# A nanobody against a MoaD/ThiS family protein

The starting design is a nanobody modelled against a strand-and-loop face of a MoaD/ThiS family protein from Spirochaetaceae. The structures and binding effects described here are all computed and would need experiments to confirm them.

Target sequence: MSAGVVKVKTFATLSTLFPSVPDFPLQTGDRVLDIMNRMGIPPKKVTIIFVNNVHAEPHSPLKDGDVLGLFPPIGGG

Starting nanobody: QVQLQESGGGSVQPGGSLTLSCAASGYEGITLAMGWFRQAPGKENEGVAAIEFGRNKLTYADSVKGRFTISRDNAKDTVYLRMNSLKPEDTAIYYCASVSWDTEVGDFYDYWGQGTQVTVSS

Computed backbone of the complex, before any changes:
């Protein structure tokens, strides 16, 4: 069930493989990991996560209008 | 306008030490994290070390753990990378990067330094 959209921003070397998506479809109950899975981003390719200006985890919930920032691994990408 | 000012690169013999620094100025948002990336000849760009400002979490590449230390100046958005026990495989261009959050726009902005060469030769 649609729950709006999230802006997904990917950075550094991660953005080369997985481009940012300004209006990624959100489903009810989606967590950061669920968005990553649907984008095809392996969890090991992301080390730092922000939802808006707040540190987040793969299990963090998302809501309509959130801005998700994903950053590549430190040390061997 | 954000500016990243890098210093400390150079040439050193194996086993030597260097300290890189990166000062960020001109921020109008909230600095969330800063870190170092490197690119060696014939290799992909890789993350070396990072510090998340909000929770002061430090992260290191496995290849540099125990040899490199990232730290920050509490008074400024400045980070340091102390590199000890340098090896030829540490030879690379090292880039400072930062990310901030602009509360008024509601979005992230990232900034990169120009890169500084570190050469470790026997």
């Amino acid at each position: 069930m649609s729950a709006g959209v999230v802006k997904v921003k990917t950075f550094a070397t991660l953005s080369t493989l997985f481009p940012s998506v300004p209006d990624f479809p959100l489903q009810t109950g989606d967590r950061v990991l669920d968005i990553m899975n649907r984008m095809g981003i392996p969890p090991k390719k992301v080390t730092i996560i922000f939802v808006n200006n707040v540190h987040a985890e793969p299990h963090s919930p998302l809501k309509d209008g959130d801005v998700l920032g994903l950053f590549p691994p430190i040390g061997g990408g | 306008q954000v500016q990243l000012q890098e210093s400390g690169g150079g040439s050193v013999q194996p086993g030597g030490s260097l300290t890189l620094s990166c000062a960020a100025s001109g921020y109008e948002g909230i600095t969330l994290a800063m870190g170092w990336f490197r690119q060696a000849p014939g290799k992909e760009n890789e993350g070396v070390a990072a510090i998340e400002f909000g929770r002061n979490k430090l992260t290191y590449a496995d290849s540099v753990k125990g040899r490199f230390t990232i730290s920050r100046d509490n008074a400024k958005d400045t980070v340091y990378l102390r590199m000890n026990s340098l090896k030829p495989e540490d030879t690379a261009i090292y880039y400072c990067a930062s990310v901030s959050w602009d509360t008024e726009v509601g979005d992230f902005y990232d900034y990169w330094g120009q890169g500084t060469q570190v050469t470790v030769s026997s």

Residues are numbered sequentially along each chain, without an antibody numbering scheme. The binder's CDR3 lies across the target's Lys7, Lys9, Phe11, Val67 and Phe71, while CDR1 meets Phe50 and Asn53, and CDR2 reaches Ile48, His55, Glu57 and Ile74. The framework adds contacts with the target's Ala12 and a backbone hydrogen bond to its Gly75. Each variant makes one edit to the baseline, the best design up to that point.

## CDR2 and the edge of CDR3

Aspartate in place of the binder's Glu52 is likely on par with the baseline. The shorter acid leaves the target's Ile48 and hydrogen-bonds to its His55, while contacts between binder Leu32 and target Asn53, and between binder Ala61 and target Gly75, lapse. Gains and losses may cancel, and Glu52 stays.

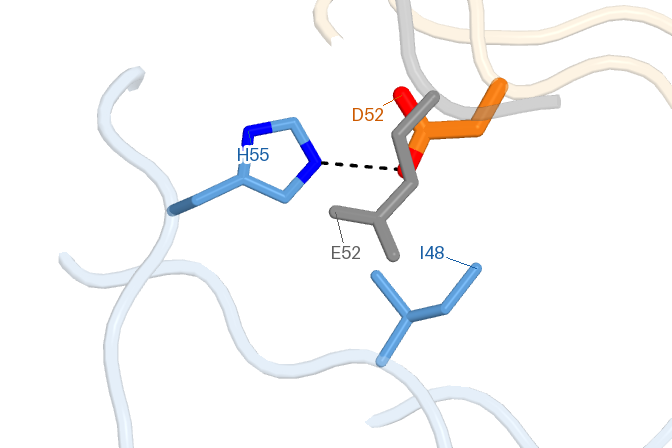
Aspartate in place of Glu52 with target Ile48 and His55; in the close-ups, old side chains are gray, new ones orange and target residues blue. Here and below, any dashes link polar atoms that lie close in one sampled model; the text counts only contacts that most of the models share.

What phenylalanine in place of the binder's Gly106 does to predicted binding is essentially nothing. Glycine only grazes the target's Val67, whereas the ring rests against both Val67 and Asn52, and binder Ala61 picks up target Ile74. The added contact brings no evident benefit, so glycine remains.

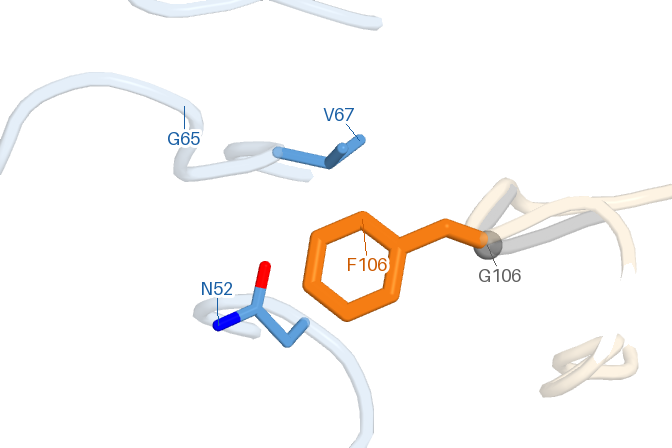
Phenylalanine in place of Gly106, with target Asn52, Gly65 and Val67.

With proline in place of the binder's Ala50, predicted binding worsens. Proline keeps the contact with target Ile74 and adds Ile48, although binder Ala61 loses target Gly75. Its constrained backbone and missing amide hydrogen may suit this stretch of the nanobody poorly, so alanine stays.

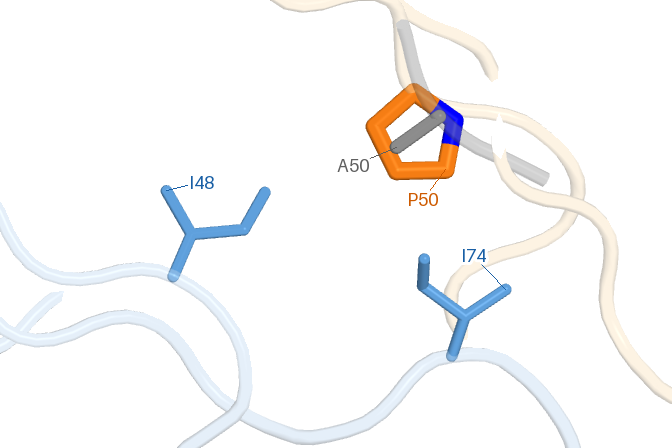
Proline in place of Ala50, with target Ile48 and Ile74.

Arginine in place of the binder's Glu52 likely makes a poorer binder than the baseline. It still meets target Ile48 and now reaches His55, which the binder's own Arg55 stops leaning on; binder Ala61 gains target Ile74. A second long, positive side chain may crowd its neighbour, and the edit is dropped.

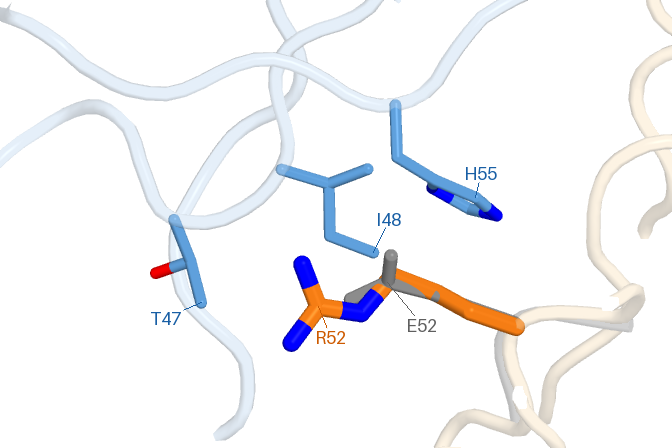
Arginine in place of Glu52, with target Thr47, Ile48 and His55.

## CDR3 across the target's strands

Isoleucine in place of the binder's Phe108 is predicted to improve binding, and this variant becomes the baseline. The phenylalanine lies against the target's Lys9, Phe11, Phe50, Asn52, Val67 and Gly69. Isoleucine retains only the packing with Phe11 and Val67 and the backbone hydrogen bond to Lys9, and binder Ala61 loses target Gly75. Lost contacts cannot explain a gain; perhaps the compact hydrophobic side chain sits more comfortably than the ring.

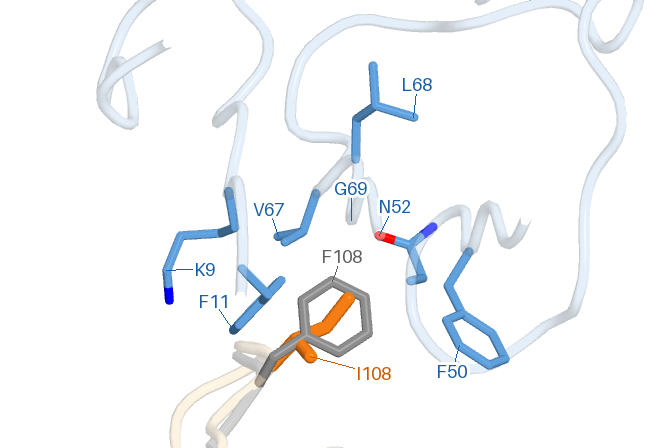
Isoleucine in place of Phe108, with target Lys9, Phe11, Phe50, Asn52, Val67, Leu68 and Gly69.

With serine in place of the binder's Asp107, predicted binding holds. Aspartate forms salt bridges with the target's Lys7 and Lys9, whereas serine merely brushes those lysines and Val67. The bridges seem to contribute little overall, as often happens when charges must give up water to pair. The baseline keeps Asp107.

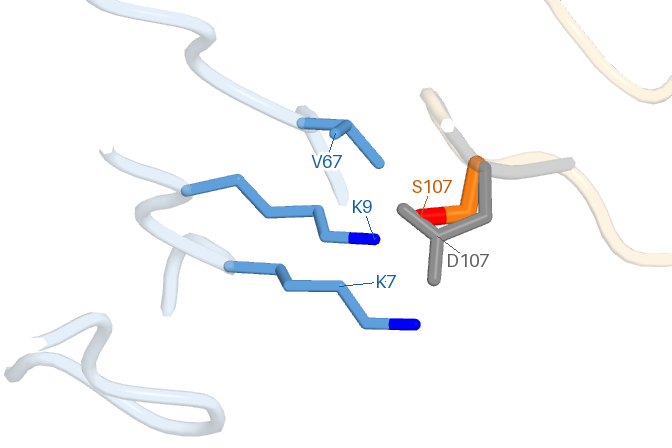
Serine in place of Asp107, with target Lys7, Lys9 and Val67.

Tryptophan in place of the same Asp107 likely gives a poorer binder. The indole trades the salt bridges for packing against target Lys7, Lys9 and Val67. Nearby, binder Asp110 pairs with Lys9 and binder Val99 gains target Phe11, but the edit is not kept. Since serine also gives up the bridges without penalty, bulk or hydrophobicity is the more plausible problem.

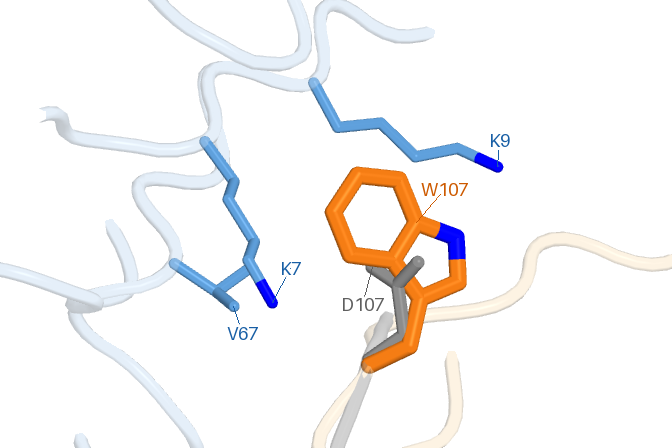
Tryptophan in place of Asp107, with target Lys7, Lys9 and Val67.

## CDR1 and neighbouring CDR2

Isoleucine in place of the binder's Leu32 is expected to reduce binding, so leucine stays. Both isomers contact the target's Phe50 and Asn53, leaving the difference unexplained by their partners. Branching closer to the backbone may spoil the fit.

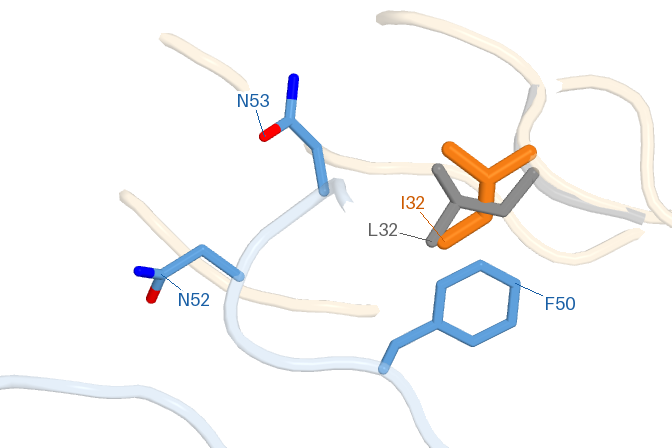
Isoleucine in place of Leu32, with target Phe50, Asn52 and Asn53.

With phenylalanine in place of Leu32, predicted binding worsens sharply, and leucine again stays. The ring meets the same target Phe50 and Asn53. Binder Phe37 gains target Ile74, while binder Arg55 loses a hydrogen bond that it makes to target His55 in this baseline. These distant changes suggest that the larger side chain shifts how the nanobody sits.

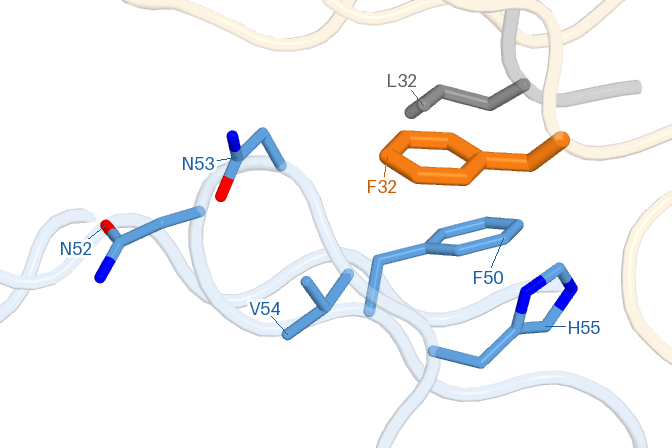
Phenylalanine in place of Leu32, with target Phe50, Asn52, Asn53, Val54 and His55.

Leucine in place of the binder's Ala33 likely makes a better binder, and it joins Ile108 in the baseline. Alanine has no consistent contact with the target, but leucine reaches both Ile48 and Phe71. It appears to fill unused space over these hydrophobic strand residues, shielding them from water.

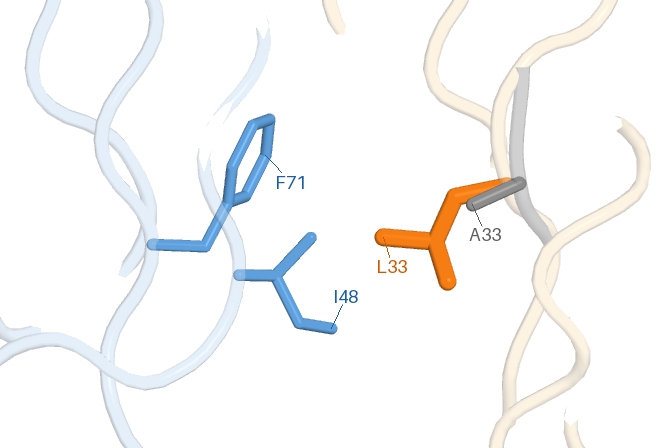
Leucine in place of Ala33, with target Ile48 and Phe71.

The predicted effect of tyrosine in place of the binder's Glu52 is to reduce binding. Tyrosine contacts target Ile48 just as glutamate does, but the binder's new Leu33 loses target Phe71. Taken with aspartate and arginine, this suggests that the position prefers modest size, negative charge or both. Glu52 is retained.

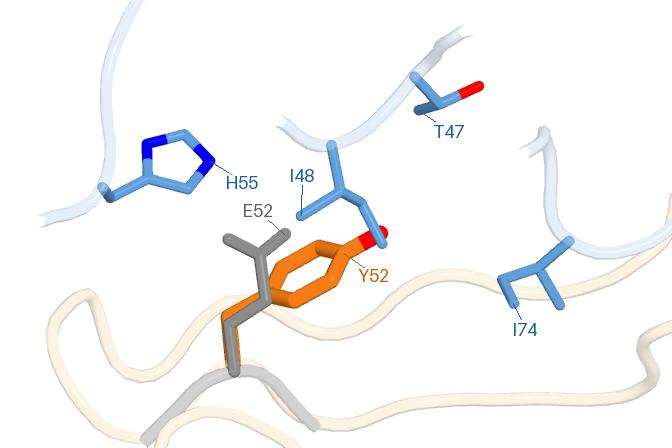
Tyrosine in place of Glu52, with target Thr47, Ile48, His55 and Ile74.

With tyrosine in place of the binder's Leu32, predicted binding falls steeply, and the edit is discarded. It preserves the contacts with target Phe50 and Asn53 and adds a hydrogen bond to the backbone of Asn52. As with phenylalanine, the ring is probably the wrong shape for the space, and the new bond does not compensate.

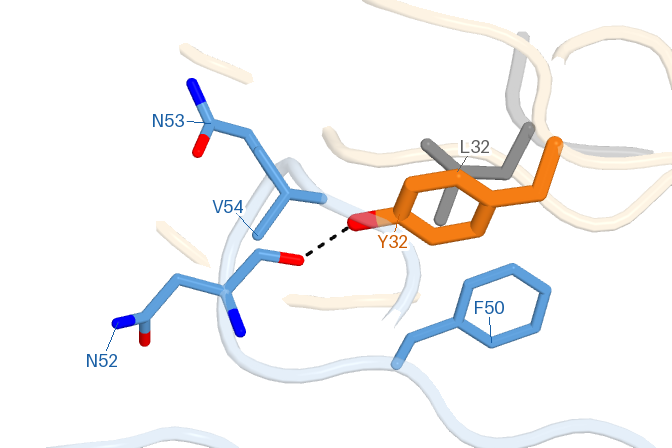
Tyrosine in place of Leu32, with target Phe50, Asn52, Asn53 and Val54.

Threonine in place of the binder's Ile30 is likely level with the baseline, which stays unchanged. Isoleucine only skims the target's Asn53, and threonine makes no lasting contact. The position appears too peripheral for this change in polarity to matter.

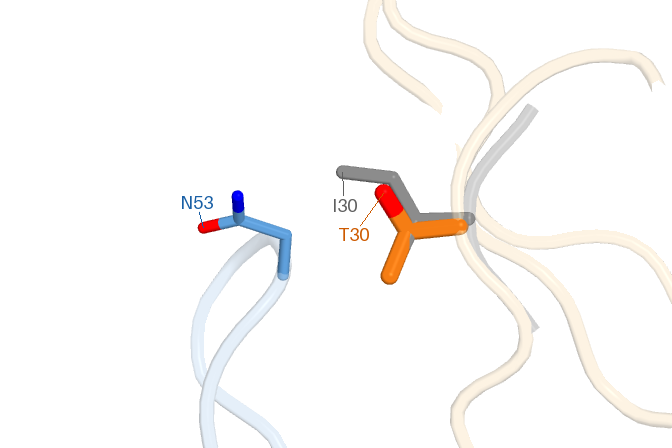
Threonine in place of Ile30, with target Asn53.

Arginine in place of the binder's Leu32 is predicted to reduce binding greatly and is not kept. It holds on to target Phe50 but loses Asn53, and brings a charge up against an aromatic surface. Together, the replacements here suggest a site sensitive to leucine's particular shape, where hydrophobicity alone is insufficient.

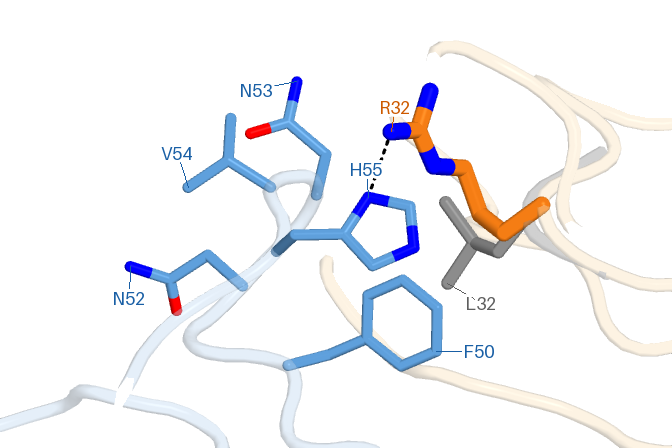
Arginine in place of Leu32, with target Phe50, Asn52, Asn53, Val54 and His55.

## CDR3 at the target's Phe71 and Asn52

With aspartate in place of the binder's Val99, predicted binding worsens drastically, so valine remains. Valine sits against the target's Phe71; with aspartate, the complex cannot be modelled reliably enough to describe new contacts. Burying a carboxylate against an aromatic face would be costly, which is a plausible cause.

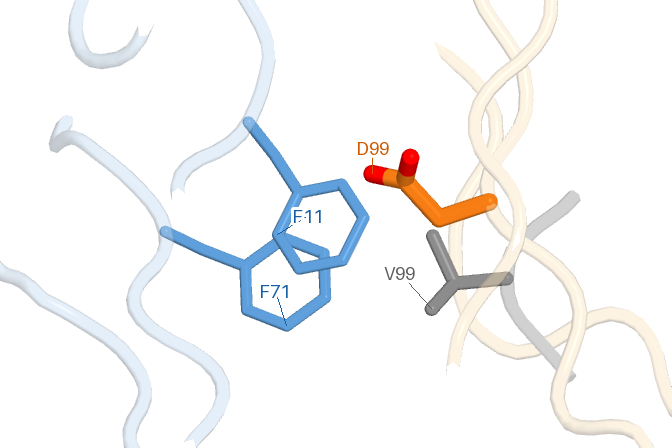
Aspartate in place of Val99, with target Phe11 and Phe71.

Tyrosine in place of the binder's Trp101 likely binds about as well as the baseline. The smaller ring still covers the target's Asn52 and Asn53 but no longer reaches Val67, so that contact seems dispensable. Trp101 stays.

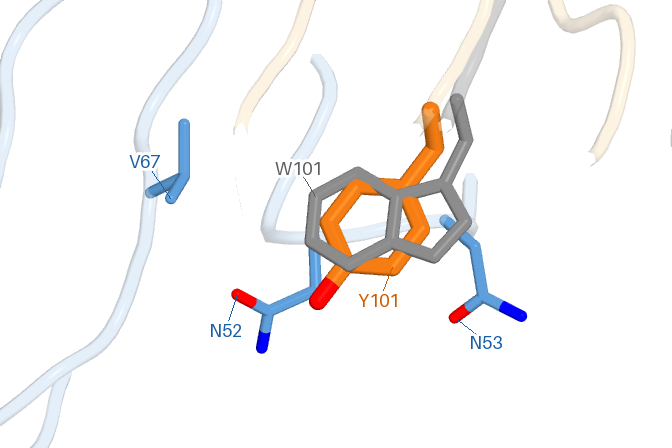
Tyrosine in place of Trp101, with target Asn52, Asn53 and Val67.

## The resulting complex

The best design carries isoleucine in place of Phe108 and leucine in place of Ala33. It is predicted to bind far better than the start, although confidence in the modelled interface is only moderate.

Final nanobody: QVQLQESGGGSVQPGGSLTLSCAASGYEGITLLMGWFRQAPGKENEGVAAIEFGRNKLTYADSVKGRFTISRDNAKDTVYLRMNSLKPEDTAIYYCASVSWDTEVGDIYDYWGQGTQVTVSS

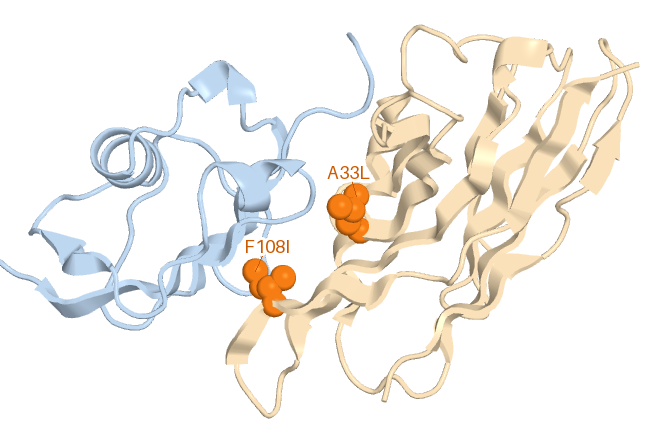
The whole final complex, with the target pale blue, the binder pale orange and the side chains that differ from the start as orange spheres.

## What this target wants from a binder

The predictions favor well-fitted aliphatic side chains over the target's hydrophobic strands. In the binder, that means Leu32 against target Phe50 and Asn53, Leu33 against Ile48 and Phe71, Val99 against Phe71, and Ile108 against Phe11 and Val67, with its backbone bonded to Lys9.

The surrounding binder positions allow some choice. Either acid serves at 52, aspartate or serine at 107, and tryptophan or tyrosine at 101, while 30 and 106 tolerate the replacements tried. The modelled interface also retains binder Ala50 and Thr59 against target Ile74, and the backbone bond from binder Gly47 to target Gly75.

The predictions argue most strongly against aromatic rings or arginine at binder position 32 and aspartate at 99. They also disfavor isoleucine at 32, proline at 50, arginine or tyrosine at 52, and tryptophan at 107. On this surface, matching the shape and polarity of each site appears to matter more than adding contacts.